Client: How can a small protein cover an exposed hydrophobic patch while accommodating the charged side chains around it? That is the problem on this mostly helical surface of a bacterial ATP-hydrolyzing DNA topoisomerase.

The target sequence is: MVHRKEVVERRTIYELKIAEARAHILEGLKKALDHIDEIIKTIKAADTKDNARTALIKQFAFTHIQAEAILEMKLNKLAGLERKKLEDELNEKLLIISDLKDILAKPERIVSIIIEELDEIKDKFGDERRTQVNAGKI

My starting minibinder, 66 residues long, is: MKKFKFTKEDEEDFEINQDGAVLLYLAEEVVKDAKKNGGNIKVAYKIKKELRKIARKIFKKYSIKQ

Folding the sequences together gives this model.
């Protein structure tokens, strides 16, 4: 129980970090679409990628990570992003984040996940054992 | 500026580029966690360097030839 609780907790923390990372990048892309013409001008005016990144951070308050992600896209692909698709994905990640935080805050939810996973293992071994009986009985 | 329409291949490349961006975020988080929780900072910076290296390979491969 204690070891299994720690495994579920560590996995939940990992999943939370992934969802937070994705949401952070999506927030950057959404902001980029809000200022797309200004961002394109800023990137084209810069003489190096490093100068473009610094300008994006300074002028639009992007994080270093967000600015780097934007600069790794072609400008026409950045401008071609569908706002609704980005917003839908961001909202999905925000819901996942909220649920994962709730799991980490509530020990009973971690226990419920352990019980659910044990039930899945029980069902899997139950099916395999039934198959062995049918195939092996004389 | 000419609008670029996404093909199915472009959508797949975008998702892989987003994975690269996630690695950049996680690279920063590794160092933050080590500083906050008293972990090995030297190891954390080494991990950050390796994650960023992987992210750059992803960007170079899937950022599309011009």
């Amino acid at each position: 129980m204690v070891h299994r609780k720690e495994v579920v907790e560590r996995r939940t923390i990992y999943e939370l970090k992934i969802a937070e990372a994705r949401a952070h990048i999506l927030e950057g892309l959404k902001k980029a679409l809000d200022h797309i013409d200004e961002i394109i001008k800023t990137i084209k005016a810069a003489d190096t990628k490093d100068n473009a990144r610094t300008a994006l951070i300074k002028q639009f308050a992007f994080t270093h990570i967000q600015a780097e992600a934007i600069l790794e896209m072609k400008l026409n692909k950045l401008a071609g992003l569908e706002r609704k698709k980005l917003e839908d994905e961001l909202n999905e990640k925000l819901l996942i984040i909220s649920d994962l935080k709730d799991i980490l805050a509530k020990p009973e939810r971690i226990v419920s996940i352990i019980i659910e996973e044990l039930d899945e293992i029980k069902d899997k071994f139950g099916d395999e054992r039934r198959t062995q009986v049918n195939a092996g009985k004389i | 500026m000419k609008k670029f329409k996404f093909t199915k291949e472009d959508e797949e490349d975008f998702e892989i580029n987003q994975d690269g961006a996630v690695l950049l975020y996680l690279a920063e988080e590794v160092v933050k966690d080590a500083k906050k929780n008293g972990g090995n900072i030297k190891v954390a910076y080494k991990i950050k360097k390796e994650l960023r290296k992987i992210a750059r390979k992803i960007f170079k491969k899937y950022s599309i030839k011009q």

Consultant: Everything I say about structures and binding comes from computed predictions, not measurements. The binder's first helix lies across target I25, L29 and M73, with salt bridges to target K17, R22, K77 and K85. Its second helix meets target E68 and E72.

Client: Do the binder mutations F6→M, E28→H and S63→A together leave binding unchanged?

Consultant: No, predicted binding goes down. Originally, binder loop residue F6 rests against target L81, first-helix E28 lies on target I65, and second-helix S63 grazes target E72 and K74. This candidate cannot be placed reliably, and no single mutation can be blamed. The starting design remains the current lead.

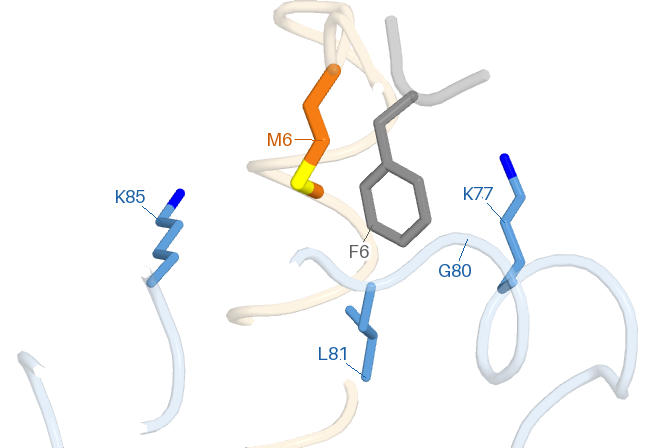
F6→M near target L81 and K85, with the old side chain gray, the new one orange and target residues blue. In every panel, a dashed line is a polar contact in that particular model; some don't hold up in repeat predictions, and the text doesn't count them.

Client: Suppose M1→I were present. Would this be a poorer binder?

Consultant: Yes, it is predicted to be poorer. At the binder's N-terminus, M1 reaches target I40, L75 and A79. Branched isoleucine may fit there less readily than flexible methionine, but there is no dependable pose to confirm that.

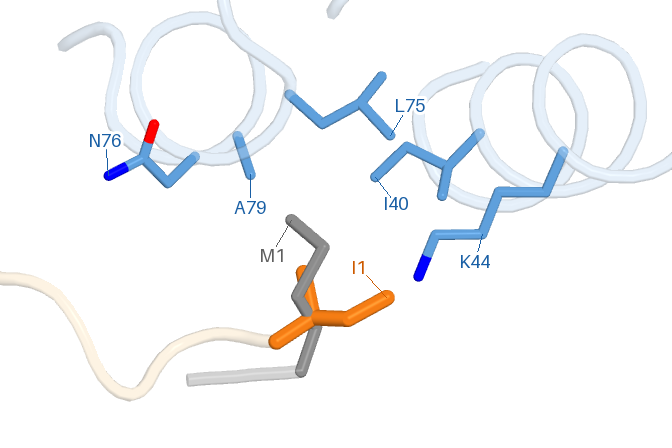
M1→I beside target I40, L75 and A79.

Client: What would you expect from M1→Y?

Consultant: Expect weaker binding, likely. The candidate's placement is again uncertain. A rigid aromatic ring may also be a poor substitute for methionine against those nonpolar target residues. M1 stays.

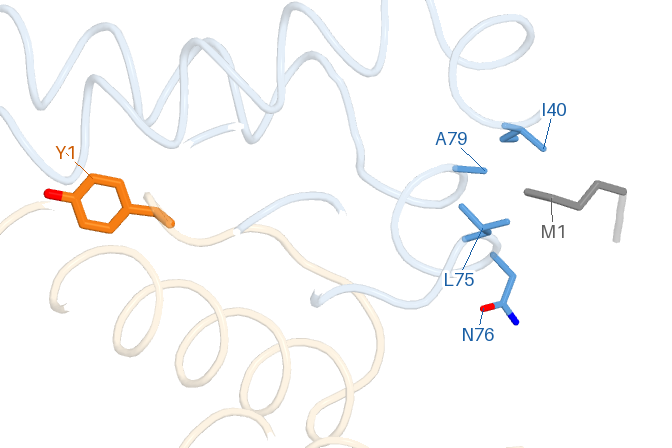
M1→Y laid onto the earlier design's pose, near target I40, L75 and A79.

Client: Would N17→W help or hurt the interaction?

Consultant: It is predicted to help greatly. In the binder's first helix, N17 only brushes target E72. Tryptophan packs against target I25, L29, A69 and M73 and hydrogen-bonds to the backbone of target A69. Its indole probably suits the site by covering nonpolar surface while satisfying its own NH.

Elsewhere, binder F6 gains target G80 and binder L24 gains target A69, while binder M1 loses target I40. This candidate becomes the current lead.

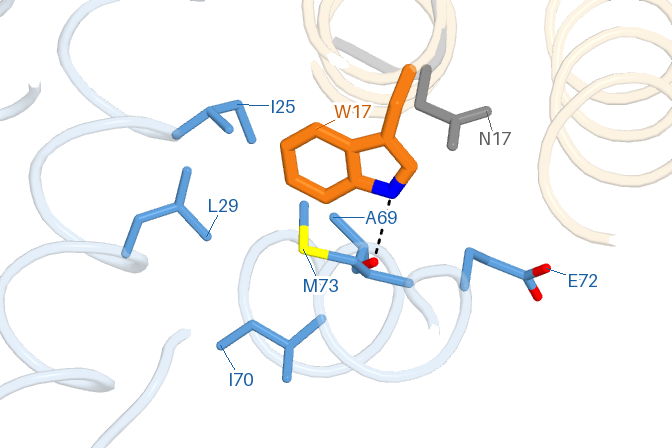
N17→W among target I25, L29, A69 and M73.

Client: Is S63→Y expected to enhance or reduce affinity?

Consultant: It is expected to do neither. Like serine, tyrosine at this second-helix position only skims target E72 and K74, so the larger ring finds no new packing. The current lead keeps S63.

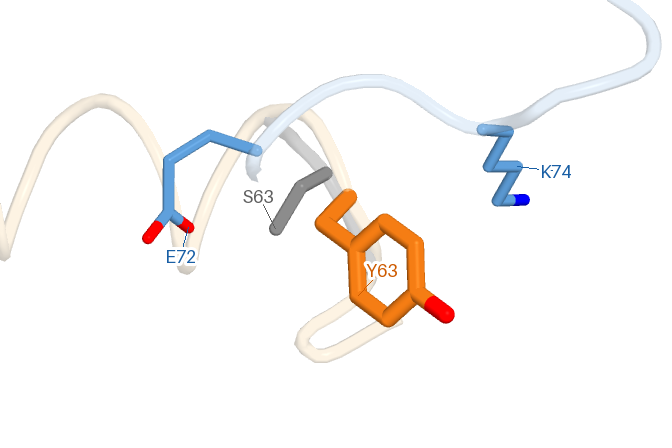
S63→Y near target E72 and K74.

Client: Do Q18→H, A21→R and V22→Q leave binding unchanged?

Consultant: No, predicted binding falls sharply, and the set is dropped. In the current lead's first helix, Q18 hydrogen-bonds to target R22, A21 sits against target I25, and V22 touches target A21 and R22. The candidate has no trustworthy pose. Larger polar groups might crowd this close helix contact, and arginine might repel target R22, but the effects cannot be separated.

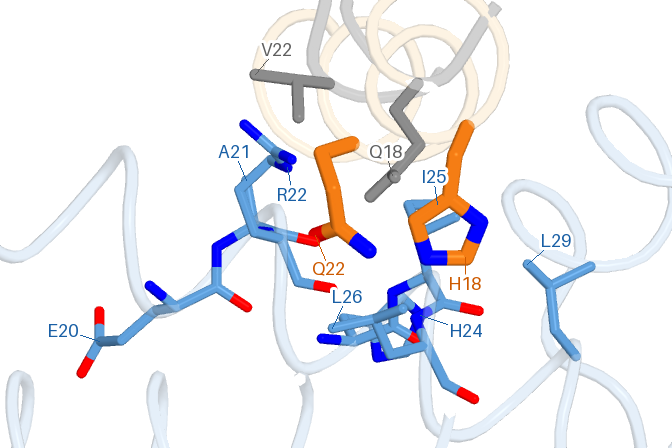
Q18→H and V22→Q laid onto the earlier design's pose, near target A21, R22 and I25.

Client: Suppose the binder carried D33→E. Would it bind more poorly?

Consultant: No, it is modelled as about equally good. Either acid on the first helix forms a salt bridge with target K17, suggesting that the flexible lysine accommodates both lengths. Binder F6 also picks up target K77, with no evident benefit. D33 stays.

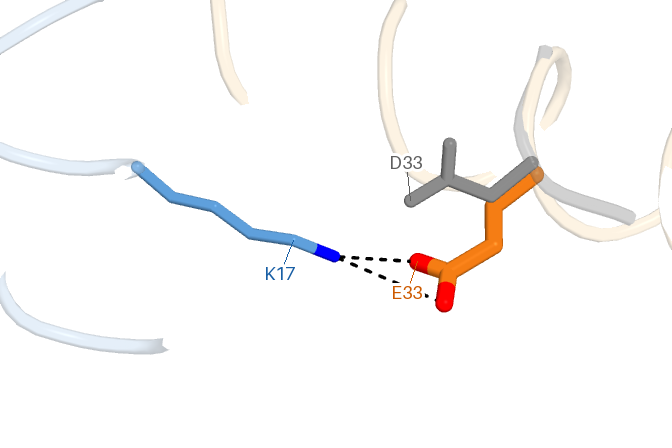
D33→E beside target K17.

Client: What should I expect with R52→M?

Consultant: Expect weaker binding, probably. Binder R52 reaches from the second helix to form a salt bridge with target E68, whereas uncharged methionine makes no lasting target contact. Losing that pairing may explain the decline in this design, though it does not make the bridge indispensable. R52 stays.

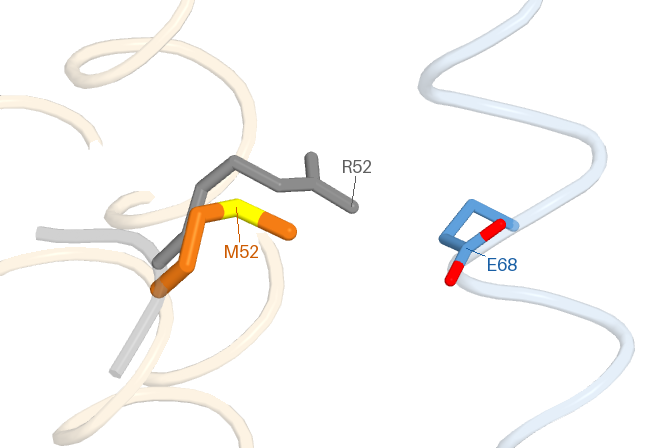
R52→M beside target E68.

Client: Would D13→Y, L24→N and Q66→F help or hurt?

Consultant: Hurt, according to the prediction. Binder D13 and Q66 hardly reach the target. Their replacements do more: first-helix Y13 packs against target K74 and K77 and hydrogen-bonds to the former's backbone, while terminal F66 meets target L75.

However, binder L24 rests on target E68 and A69, whereas asparagine merely grazes target I65 and E68. Binder F14 also trades target L29 for K77, and binder F6 loses target G80. Lost central packing may outweigh the peripheral gains, and the candidate is set aside.

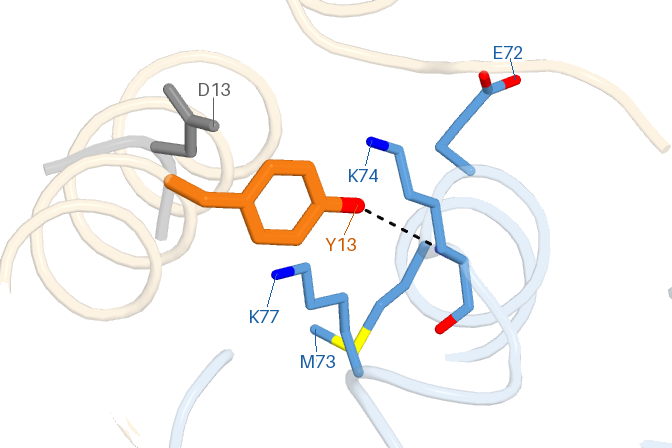
D13→Y near target K74 and K77.

Client: Are Q18→M, V22→M and K65→R together expected to enhance or reduce affinity?

Consultant: They are expected to enhance it greatly. Binder M18 exchanges glutamine's hydrogen bond to target R22 for packing on target R22, I25 and L26. Binder M22 keeps valine's contacts with target A21 and R22 and extends to target I18. Nearby, binder Y25 gains target E20, and binder L26 shifts from target I18 to A21.

Flexible methionines plausibly mould to this helix face, including the arginine's hydrocarbon stem. Near the binder's C-terminus, K65 brushes target K74 and R65 holds no steady contact, so the methionines are the likelier cause, although none is isolated. All three mutations join W17 in the current lead.

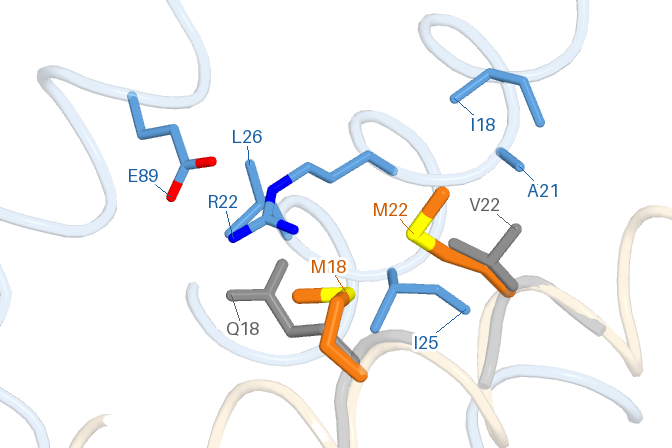
V22→M and Q18→M beside target I18, A21, R22, I25 and L26.

Client: Does Y25→R leave binding unchanged?

Consultant: Yes, predicted binding is essentially unchanged. First-helix Y25 covers target E20, A21, H24 and I65, of which arginine retains A21 and H24. Binder L24 gains target I65, while binder E29 loses its salt bridge to target K17. Arginine's long stem may replace enough of the ring's packing. Y25 stays.

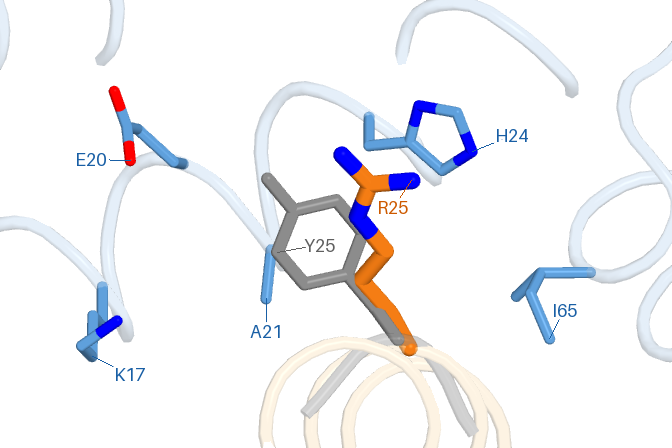
Y25→R near target E20, A21, H24 and I65.

Client: Suppose F4→Y were present. Would binding suffer?

Consultant: No, it is predicted to be about as good as before. Binder loop residue F4 lies against target N76, while tyrosine hydrogen-bonds to target K77 and touches target G80. That looks like an even exchange, perhaps because water competes for the hydrogen bond. F4 stays.

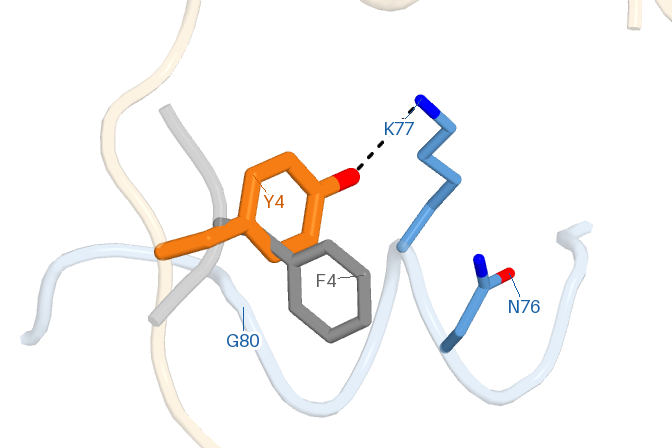
F4→Y near target N76, K77 and G80.

Client: What would you expect from L24→K, D33→W and F59→N?

Consultant: Expect much weaker binding. Binder K24 keeps leucine's packing on target E68 and adds a salt bridge, but W33 gives up the bridge to target K17 and finds no stable partner. Second-helix N59 still touches target E72, with a smaller side chain than phenylalanine.

Binder M22, Y25 and Y62 also lose target I18, I65 and M73, respectively. These scattered losses probably outweigh the new charge pair, so the current lead stands.

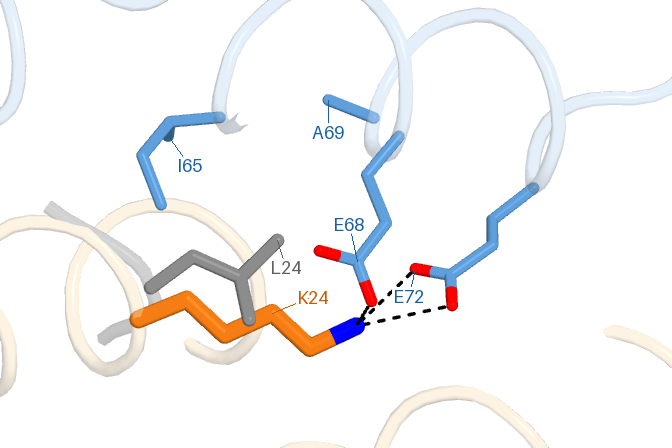
L24→K near target I65, E68 and A69.

Client: Would W17→F, M18→I and M22→V help or hurt?

Consultant: They are predicted to hurt. All remain hydrophobic, but each reaches less of the target. Binder F17 loses target I25 and the hydrogen bond to target A69, binder I18 keeps only target R22, and binder V22 loses target I18. Binder E15 also comes near the like-charged target E89. Reach and shape appear to matter beyond hydrophobicity, and the longer side chains stay.

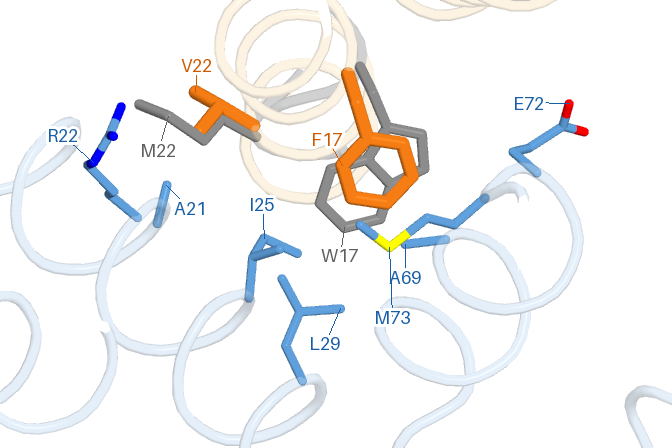
W17→F and M22→V near target A21, R22, I25, L29, A69 and M73.

Client: Is the combination E29→Q, R52→E and F59→Y expected to enhance or reduce affinity?

Consultant: It is expected to do neither. Binder positions 29 and 52 lose their salt bridges to target K17 and E68, and binder L24 slips off target E68. Tyrosine retains phenylalanine's packing on target E72. The contacts do not explain why this is tolerated when R52→M is not. None is carried forward.

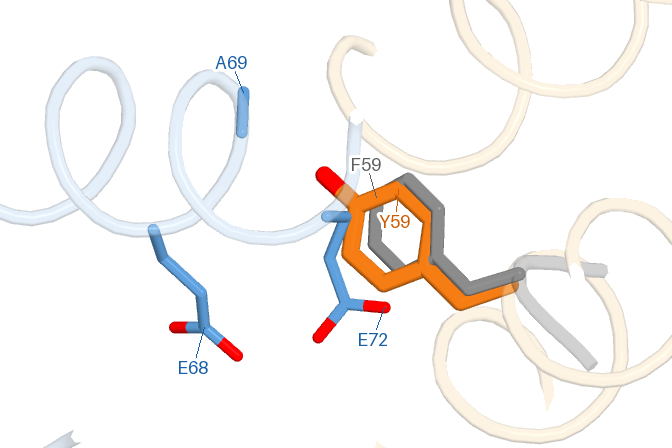
F59→Y near target E68, A69 and E72.

Client: Does F6→N leave binding unchanged?

Consultant: Yes, computed binding stays about the same. Binder F6 leans on target L81, while asparagine makes no persistent contact. This loop contact seems dispensable here, possibly because binder F14 also covers target L81. The current lead keeps F6.

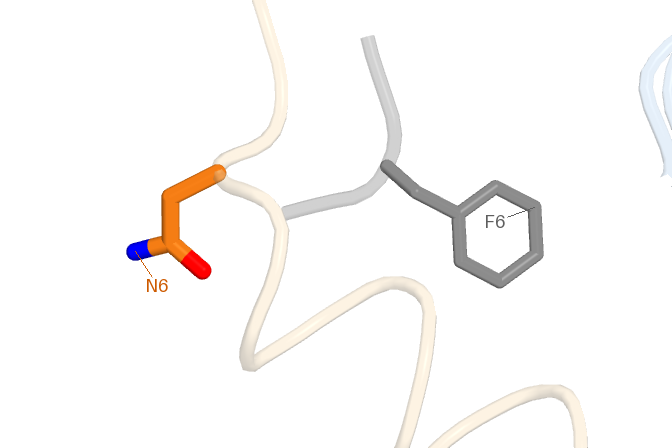
F6→N with the old binder laid onto the new pose and no target residue close enough to draw.

Client: Suppose A27→G, D33→E and Q66→N were present. Would this be a poorer binder?

Consultant: Yes, a poorer one in the prediction. Binder E33 preserves the bridge to target K17, but N66 loses glutamine's contact with target K74. Binder M22 loses target I18, and binder E29 its bridge to target K17. Neither alanine nor glycine at binder position 27 steadily touches the target, yet glycine could loosen the first helix. That is an inference from a combined change, which is not kept.

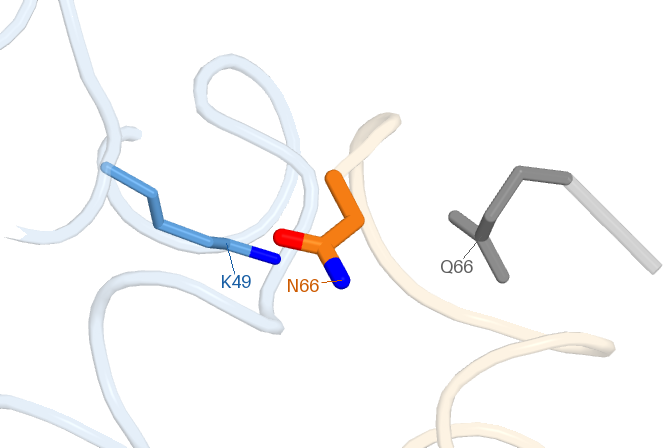
Q66→N with the old binder laid onto the new pose, shown with target K49.

Client: Which design is best overall?

Consultant: The one carrying N17→W, Q18→M, V22→M and K65→R, which is predicted to bind far better than the start.

Its sequence is: MKKFKFTKEDEEDFEIWMDGAMLLYLAEEVVKDAKKNGGNIKVAYKIKKELRKIARKIFKKYSIRQ

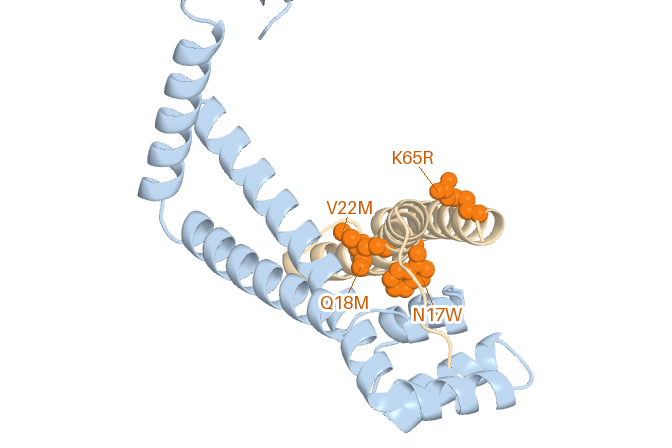
The whole final complex, with the target pale blue, the binder pale orange and side chains that differ from the start as orange spheres.

Client: So what does this target want from a binder?

Consultant: The predictions favor a first helix with far-reaching nonpolar side chains. The clearest case is tryptophan at binder position 17, covering target I25, L29 and M73 and hydrogen-bonding to the backbone of target A69. Methionines at binder positions 18 and 22 are favored as a pair, alongside the retained aromatic F14, small A21 and nonpolar L24.

Around that core, the favored design keeps an acid at binder position 33 for target K17 and an aromatic ring at 59 against target E72. Binder R52 pairs with target E68, though its value seems to depend on context. Binder positions 4, 6, 25 and 63 each tolerate a substitution without predicted gain.

The predictions argue against isoleucine or tyrosine for M1, at least in the starting binder. From combined mutations, they also discourage shortening the core side chains, crowding that face with polar groups, putting glycine in the first helix, or sacrificing central packing for contacts at the edge.